# Designing a minibinder against a bacterial germin

The binder covers a patch of bacterial germin made of an acidic loop and the protein's partly helical, partly hydrophobic C-terminal end. No binding was measured; every structure and outcome here is a model's prediction.

Target: MKIIKNGTQPYIKEQLKDYFTGDVGLDMLFEADEPSNVSFGHVNFMPESRTKWHTHPRGQILIVTSGQGYIQIEGEDKEYIKCGDIVWIDANEKHWHGATKTTKMSHIAIQENKNGNNVTWLEEVSNQEYLL

Starting binder, 89 residues: MKPVEKMSREELEKELKEGVKEAEEYGFKELVKEFKKEIKKASLKRLKKILKTQRRLNKVIKDLEGYSPEEYKGFYEVMIKRLLKRAKR

Predicted structure:
């Protein structure tokens, strides 16, 4: 049994800059040992900040832990999410998520490896895409 | 504005074509042409969904203020690309 204690890991920001737009950081990481293939991170978005477009080969769970944000599947409408919401994102569904224009948002992201890979990062989400 | 659920196919297609004129004017003629082609193939159910999205996006863009013409071109590019993706299913 492992307890991942909040506030005990280094805050990671610069190492993640290529995956995000704006001010985003990660303060909790976990990767399960075999036979599991699960990993999770606790991600903190400042206002207007967001991921790039991306996919997960085995899908992703988001658990919003604070604030308010958005999620969008490519070609669908942007959806509002807030503290307490849980999001399931299907495998290979191109999406992004981040904070609202005026609020912070934090969430746990949970994904699984497939052949050593759990994510494919794609293009930046433009201001026009973010605002529509 | 007539509820989408009560519109005929002819009414839906007419409004969908009119609602992308700004994208055409901003220079996205080929994307608009492709969109017009795809909506002719789309089911009635699909057209209703596309029109709901188009009305919402046009309202959001209309309510935006203080942007340059070049920034508005970007908004209409995002709109026509999103609508086209929905039309292709």
């Amino acid at each position: 049994m492992k307890i991942i204690k909040n506030g005990t890991q280094p805050y990671i920001k610069e190492q993640l800059k290529d995956y995000f737009t704006g001010d985003v950081g990660l303060d909790m990481l976990f990767e399960a040992d075999e036979p599991s293939n699960v990993s999770f991170g606790h991600v903190n978005f400042m206002p207007e900040s967001r991921t790039k477009w991306h996919t997960h080969p085995r899908g992703q769970i988001l658990i919003v832990t604070s604030g308010q944000g958005y999620i969008q599947i490519e070609g669908e409408d942007k959806e509002y999410i807030k503290c307490g919401d849980i999001v399931w994102i299907d495998a290979n569904e191109k999406h992004w998520h981040g904070a609202t224009k005026t609020t912070k948002m934090s969430h746990i992201a949970i994904q699984e490896n497939k052949n050593g890979n759990n994510v494919t990062w794609l293009e930046e989400v433009s201001n026009q895409e973010y605002l529509l | 504005m007539k509820p989408v659920e009560k519109m005929s196919r002819e009414e839906l297609e007419k409004e969908l074509k009119e609602g992308v004129k700004e994208a055409e004017e901003y220079g996205f003629k080929e994307l608009v042409k492709e969109f017009k082609k795809e909506i002719k193939k789309a089911s009635l159910k699909r057209l209703k969904k596309i029109l709901k999205t188009q009305r919402r996006l046009n309202k959001v863009i209309k309510d935006l203020e203080g942007y340059s013409p070049e920034e508005y071109k970007g908004f209409y590019e995002v709109m026509i690309k999103r609508l086209l993706k929905r039309a292709k299913r």

Each mutant is compared with the parent, the best design so far, which stays in place unless a replacement is named. All changes are in the binder.

## The binder's last helix and its neighbors

In helix 4, K85 lies against target E74 and G75, forming a salt bridge with E74. Is K85L harmful or helpful to the complex?

Result: Helpful, the model predicts, and this mutant becomes the parent. Leucine keeps both neighbors, and binder R89 gains a hydrogen bond to the target E74 backbone. Nonpolar contact seems to serve better here than the salt bridge.

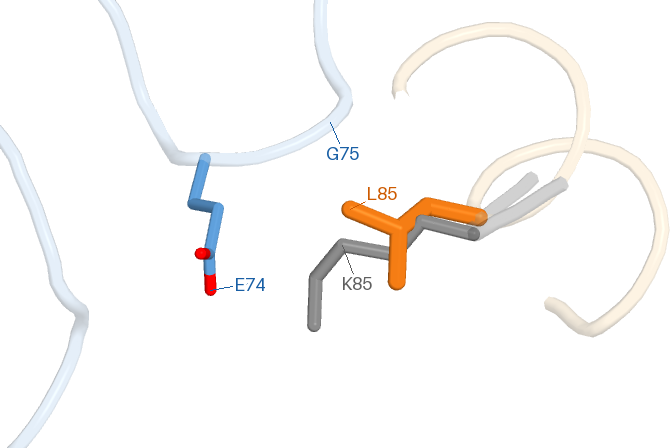
K85L beside target E74 and G75, with the old side chain gray, the new one orange and target residues blue. Dashes in these pictures mark polar contacts in a single prediction; a bond that most other predictions lack is treated as absent in the text.

Loop residue E65 has no lasting target contact. Will E65K let the binder engage more strongly?

Result: No, about as strongly in the prediction. Lysine makes no steady contact either, which probably explains why reversing the charge matters little.

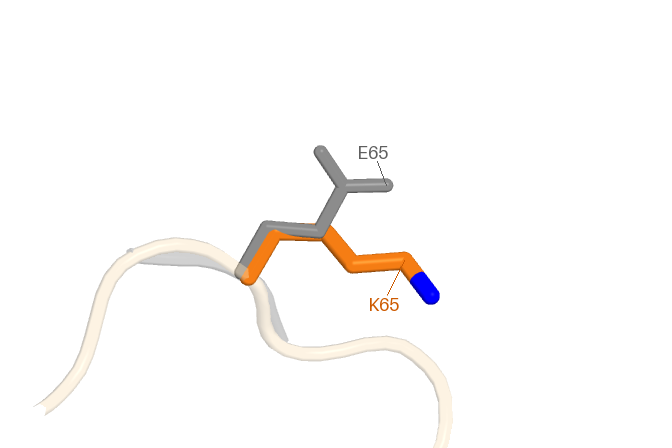
E65K, with no target residue near enough to draw.

R56 in helix 3 pairs with target D77. In helix 4, R82 touches target G75 and pairs with E129, while L85 rests on E74 and G75. How would affinity compare with R56K/R82K/L85F?

Result: Lower predicted affinity. K56 and F85 keep their partners, but K82 trades its own for a hydrogen bond to the target E76 backbone, and R89 loses its backbone bond. The missing E129 bridge may contribute.

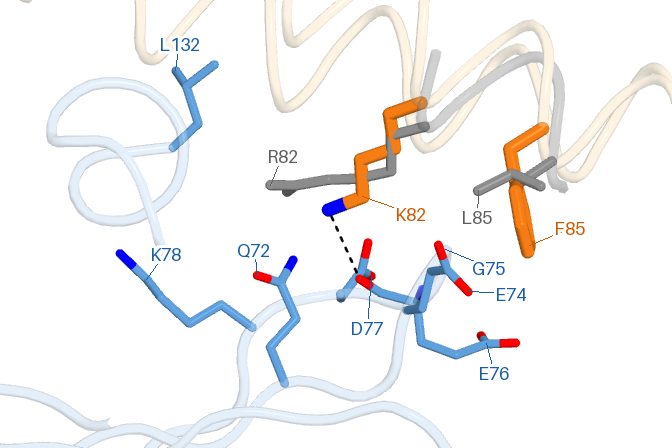
R82K and L85F near target E74, G75, E76 and D77.

T53 in helix 3 hydrogen-bonds to target D77, and L85 covers E74 and G75. Is T53D/L85E harmful or helpful?

Result: Harmful, as modelled. D53 sits close to target D77, E85 only grazes G75, and binder R82 and R86 each lose a salt bridge. The acidic loop probably repels the added negative charge.

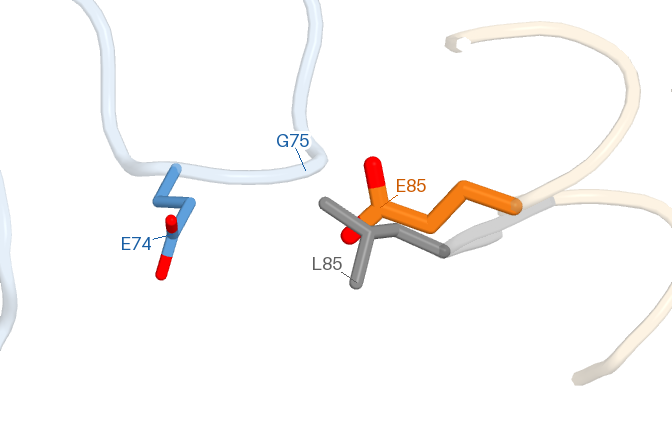
L85E beside target E74 and G75.

L57 in helix 3 nestles against target L132, and L85 against E74 and G75. Will L57F/L85P strengthen engagement?

Result: No, predicted binding weakens. Neither new residue holds a contact, and binder R82 swaps target E129 for D77. Proline may distort helix 4, or phenylalanine may fit poorly.

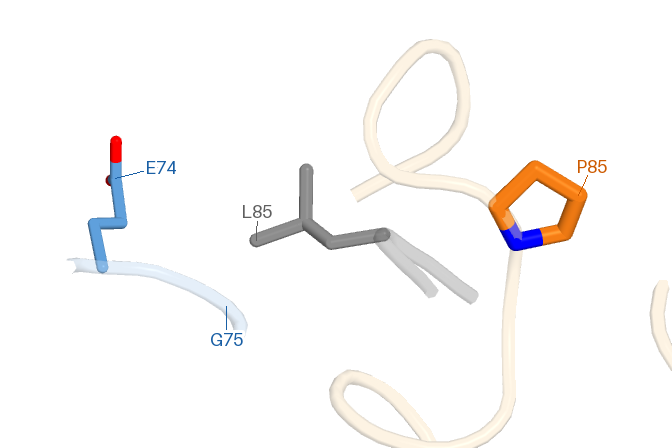
L85P beside target E74 and G75.

R56 forms a salt bridge with target D77, and R86 in helix 4 with E76 and D77. How would a version with R56K/R86Y compare?

Result: Lower computed affinity. K56 hardly reaches D77, while Y86 lies along target G75 and E76 and hydrogen-bonds to D77. These contacts apparently fail to offset the lost charge pairs.

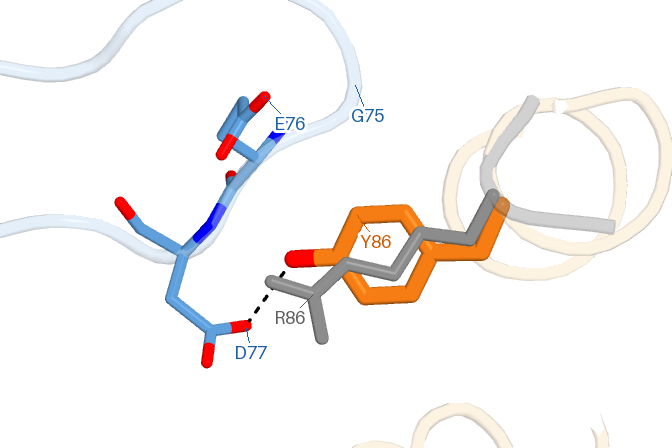
R86Y with target G75, E76 and D77.

E71 in helix 4 uses its backbone to hydrogen-bond to target Q128. Is E71R harmful or helpful?

Result: Very harmful in the prediction. The bond disappears, but arginine has the same backbone atoms, so the contacts do not explain so large a drop.

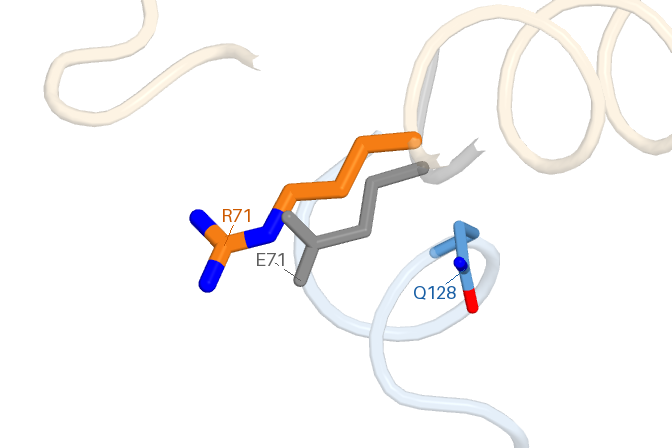
E71R near target Q128.

Binder G74 in helix 4 brushes target Q128, and R86 pairs with E76 and D77. In the tail, R89 pairs with target E76 and bonds to the E74 backbone. Will G74W/R86L/R89F strengthen engagement?

Result: No, predicted binding is far weaker. W74 settles against target Q128, but L86 only skims G75 and F89 has no steady partner. Removing both positive charges from beside the acidic loop is a plausible cause.

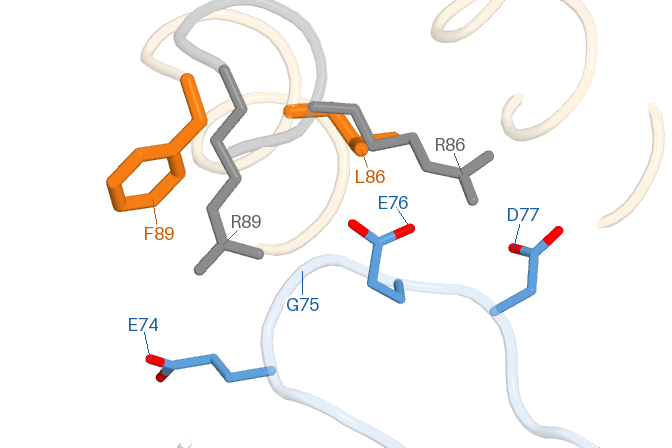
R86L and R89F by target E74, G75, E76 and D77.

Loop residue Y67 leans on target L131, and R86 pairs with E76 and D77. How would affinity compare with Y67R/R86M?

Result: Higher predicted affinity, making this the new parent. R67 scarcely meets L131, M86 lies against E76, and binder E71 loses its backbone bond. In helix 3, R46 and K49 gain salt bridges to target E76, and T53 closes against D77. Helix 3 may be taking over the charge pairing, though neither change can be credited alone.

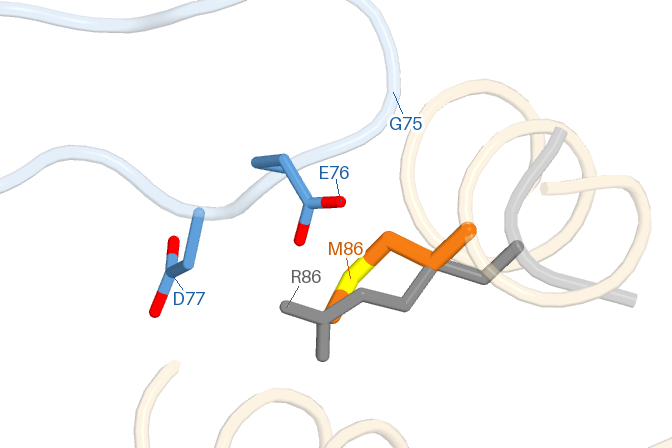
R86M with target G75, E76 and D77.

R89 now bonds to the target E74 backbone, lies along G75 and E76, and pairs with E76 and E93. Is R89E harmful or helpful?

Result: Severely harmful, by the model. E89 is left near the like-charged target E76, which also loses its contacts with binder R46 and M86. Repulsion probably compounds the loss of arginine's bonds.

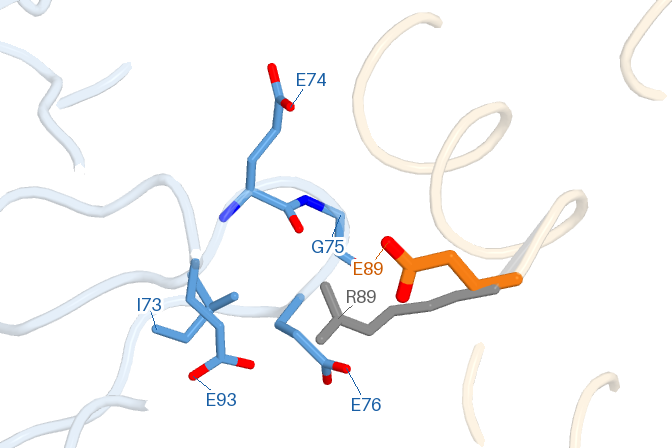
R89E among target E74, G75, E76 and E93.

## Between the target's C-terminus and acidic loop

V60 in helix 3 touches target L132, V78 in helix 4 touches Q128, E129 and L132, and R89 holds the acidic loop. Will V60Y/V78R/R89Q strengthen engagement?

Result: No, predicted binding is much weaker. The model cannot place this mutant reliably, so its contacts are unknown. Crowding around target L132 and the loss of R89's charge are both possible causes.

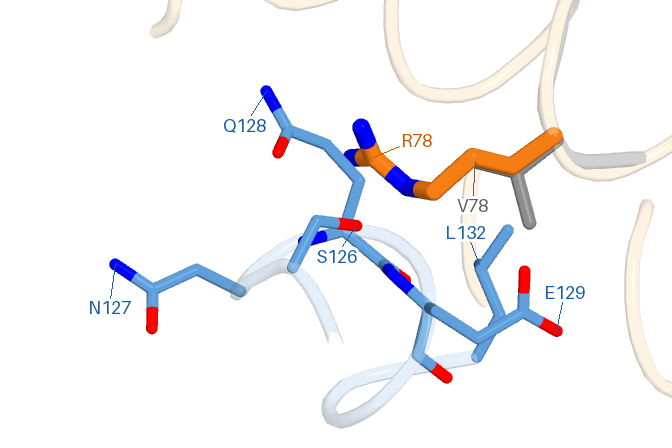
V78R, overlaid on the parent's pose, near target Q128, E129 and L132.

In helix 4, F75 covers target Q128, L131 and L132. R82 pairs with D77 and E129, bonds to the E129 backbone and touches L132. How would affinity compare with F75I/R82Y?

Result: Far lower predicted affinity. I75 keeps only target L132, and Y82 turns toward Q72, I73, G75 and E76. Its new hydrogen bonds seemingly cannot make up for lost salt bridges and a looser hold on the C-terminus.

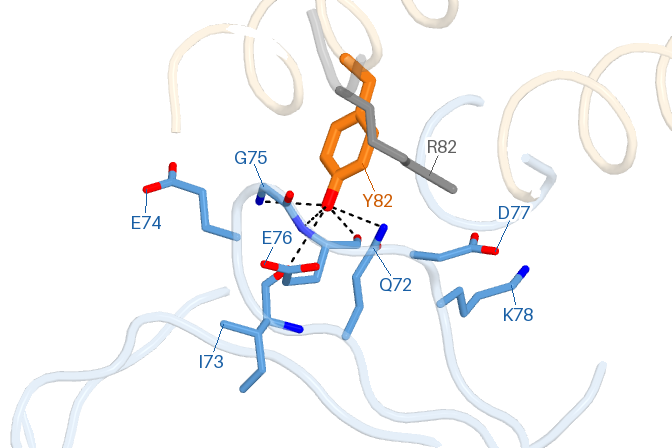
R82Y beside target Q72, I73, G75 and E76.

R82 links target D77 with E129 and L132, while L85 touches E74. Is R82S/L85F harmful or helpful?

Result: Harmful in the model. F85 covers target E74 and G75, but S82 has no stable contact, and binder R46, M86 and R89 each lose an interaction. Serine is probably too short to span the two regions.

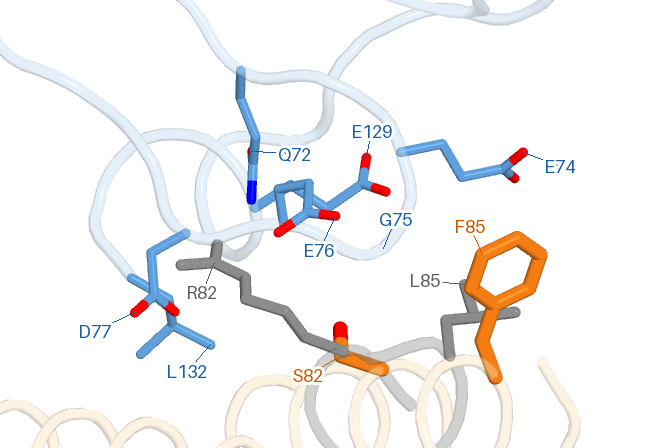
R82S and L85F with target E74, G75, D77, E129 and L132.

## Helix 3 and the surrounding positions

R56 forms a salt bridge with target D77. Will R56Y let the binder engage more strongly?

Result: No, less strongly, the model predicts. Tyrosine finds no steady partner, and binder R46 and R82 lose their bridges to target E76 and D77. A long, positive side chain here seems to steady the wider network.

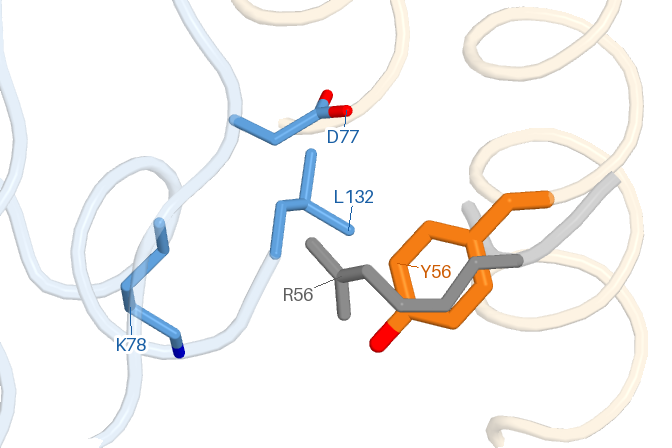
R56Y near target D77, K78 and L132.

R56 pairs with target D77, and V60, a turn along the helix, touches L132. How would a version with R56H/V60K compare?

Result: Much lower predicted affinity. H56 loses D77. K60 still touches L132 and bonds to its backbone, but approaches the positive target K78, while binder L57 loses L132. Repulsion and poorer packing may add to the missing bridge.

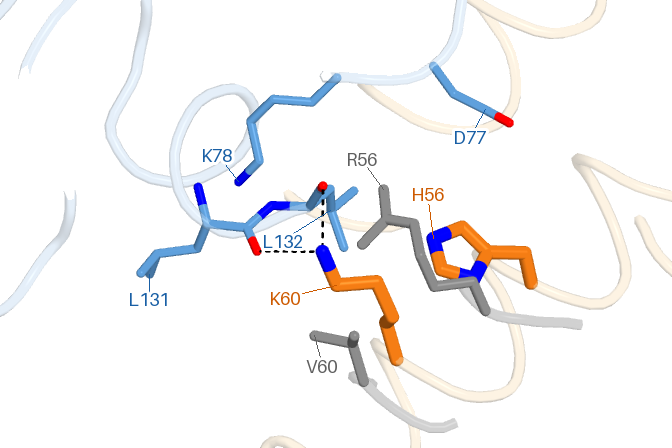
V60K and R56H with target D77, K78 and L132.

K49 pairs with target E76, and T53 touches and hydrogen-bonds to D77. Is K49N/T53H harmful or helpful?

Result: Strongly harmful, as computed. H53 keeps both D77 interactions, but N49 and binder R46 both lose target E76. Lost charge pairing is a likely contributor, though histidine's bulk may also matter.

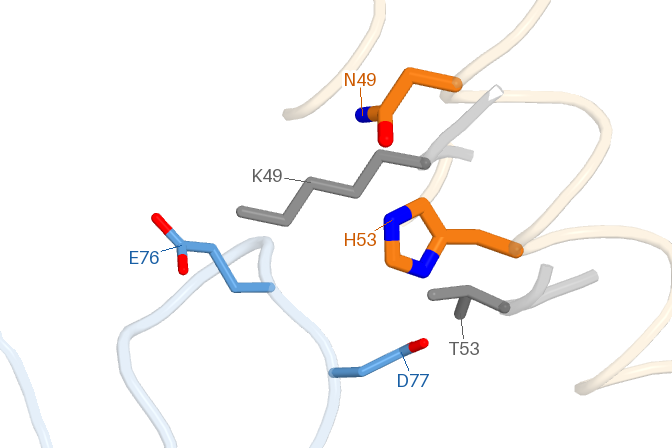
T53H and K49N beside target E76 and D77.

Y26 in helix 1 and loop residue A42 make no steady target contact, while V78 meets target Q128, E129 and L132. How would affinity compare with Y26R/A42V/V78I?

Result: Higher predicted affinity, and the mutant becomes the parent. R26 and V42 make no steady contact, and I78 keeps all three neighbors. Binder R46 gains a bond to the target G75 backbone and E71 regains Q128, while R82 loses its bond to the E129 backbone. Isoleucine may fill the space better, but the three changes are not tested separately.

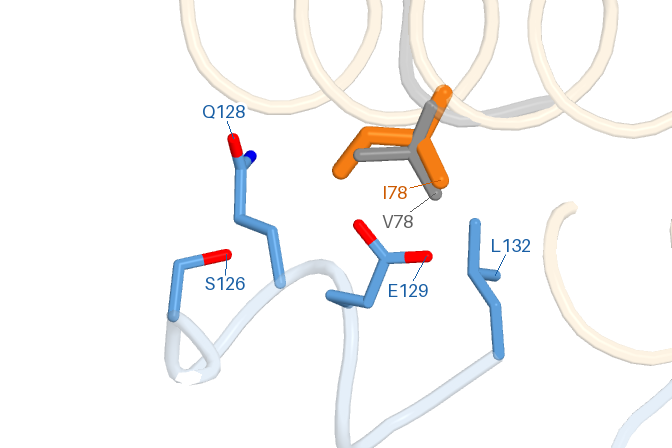
V78I against target Q128, E129 and L132.

## What this target wants

The best design carries Y26R/A42V/Y67R/V78I/K85L/R86M. It is predicted to bind far better than the start, and its interface is modelled with confidence.

Final binder: MKPVEKMSREELEKELKEGVKEAEERGFKELVKEFKKEIKKVSLKRLKKILKTQRRLNKVIKDLEGRSPEEYKGFYEIMIKRLLLMAKR

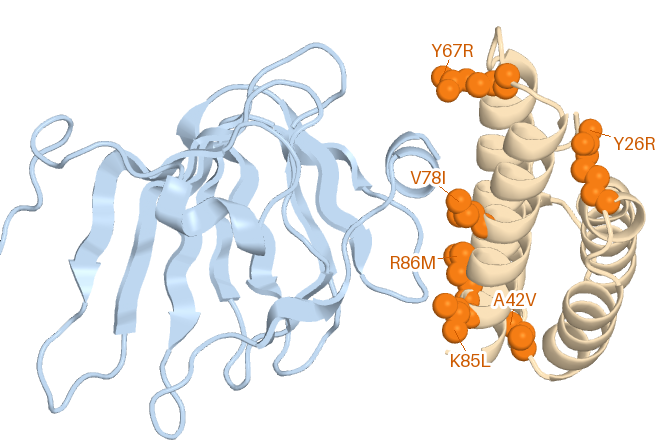
The final complex, with the target pale blue, the binder pale orange and the changed side chains as orange spheres.

The predictions favor long, positive side chains around the acidic loop: binder R46, K49 and R89 facing target E76, R56 facing D77, and R82 spanning D77 and E129. Binder T53 adds a small hydrogen-bonding partner for D77. Not every position there needs a charge, since leucine suits 85 and the best design has methionine at 86.

Around target L132, the predictions favor a hydrophobic cluster of binder L57, V60, I61, F75 and I78, with the last two also covering target Q128.

They argue against acidic residues facing the acidic loop, replacing binder R56, R82 or R89, bulky or charged residues at 60, and proline in helix 4, although much of this evidence comes from combined changes. They also favor glutamate over arginine at binder position 71, for reasons the contacts leave unclear.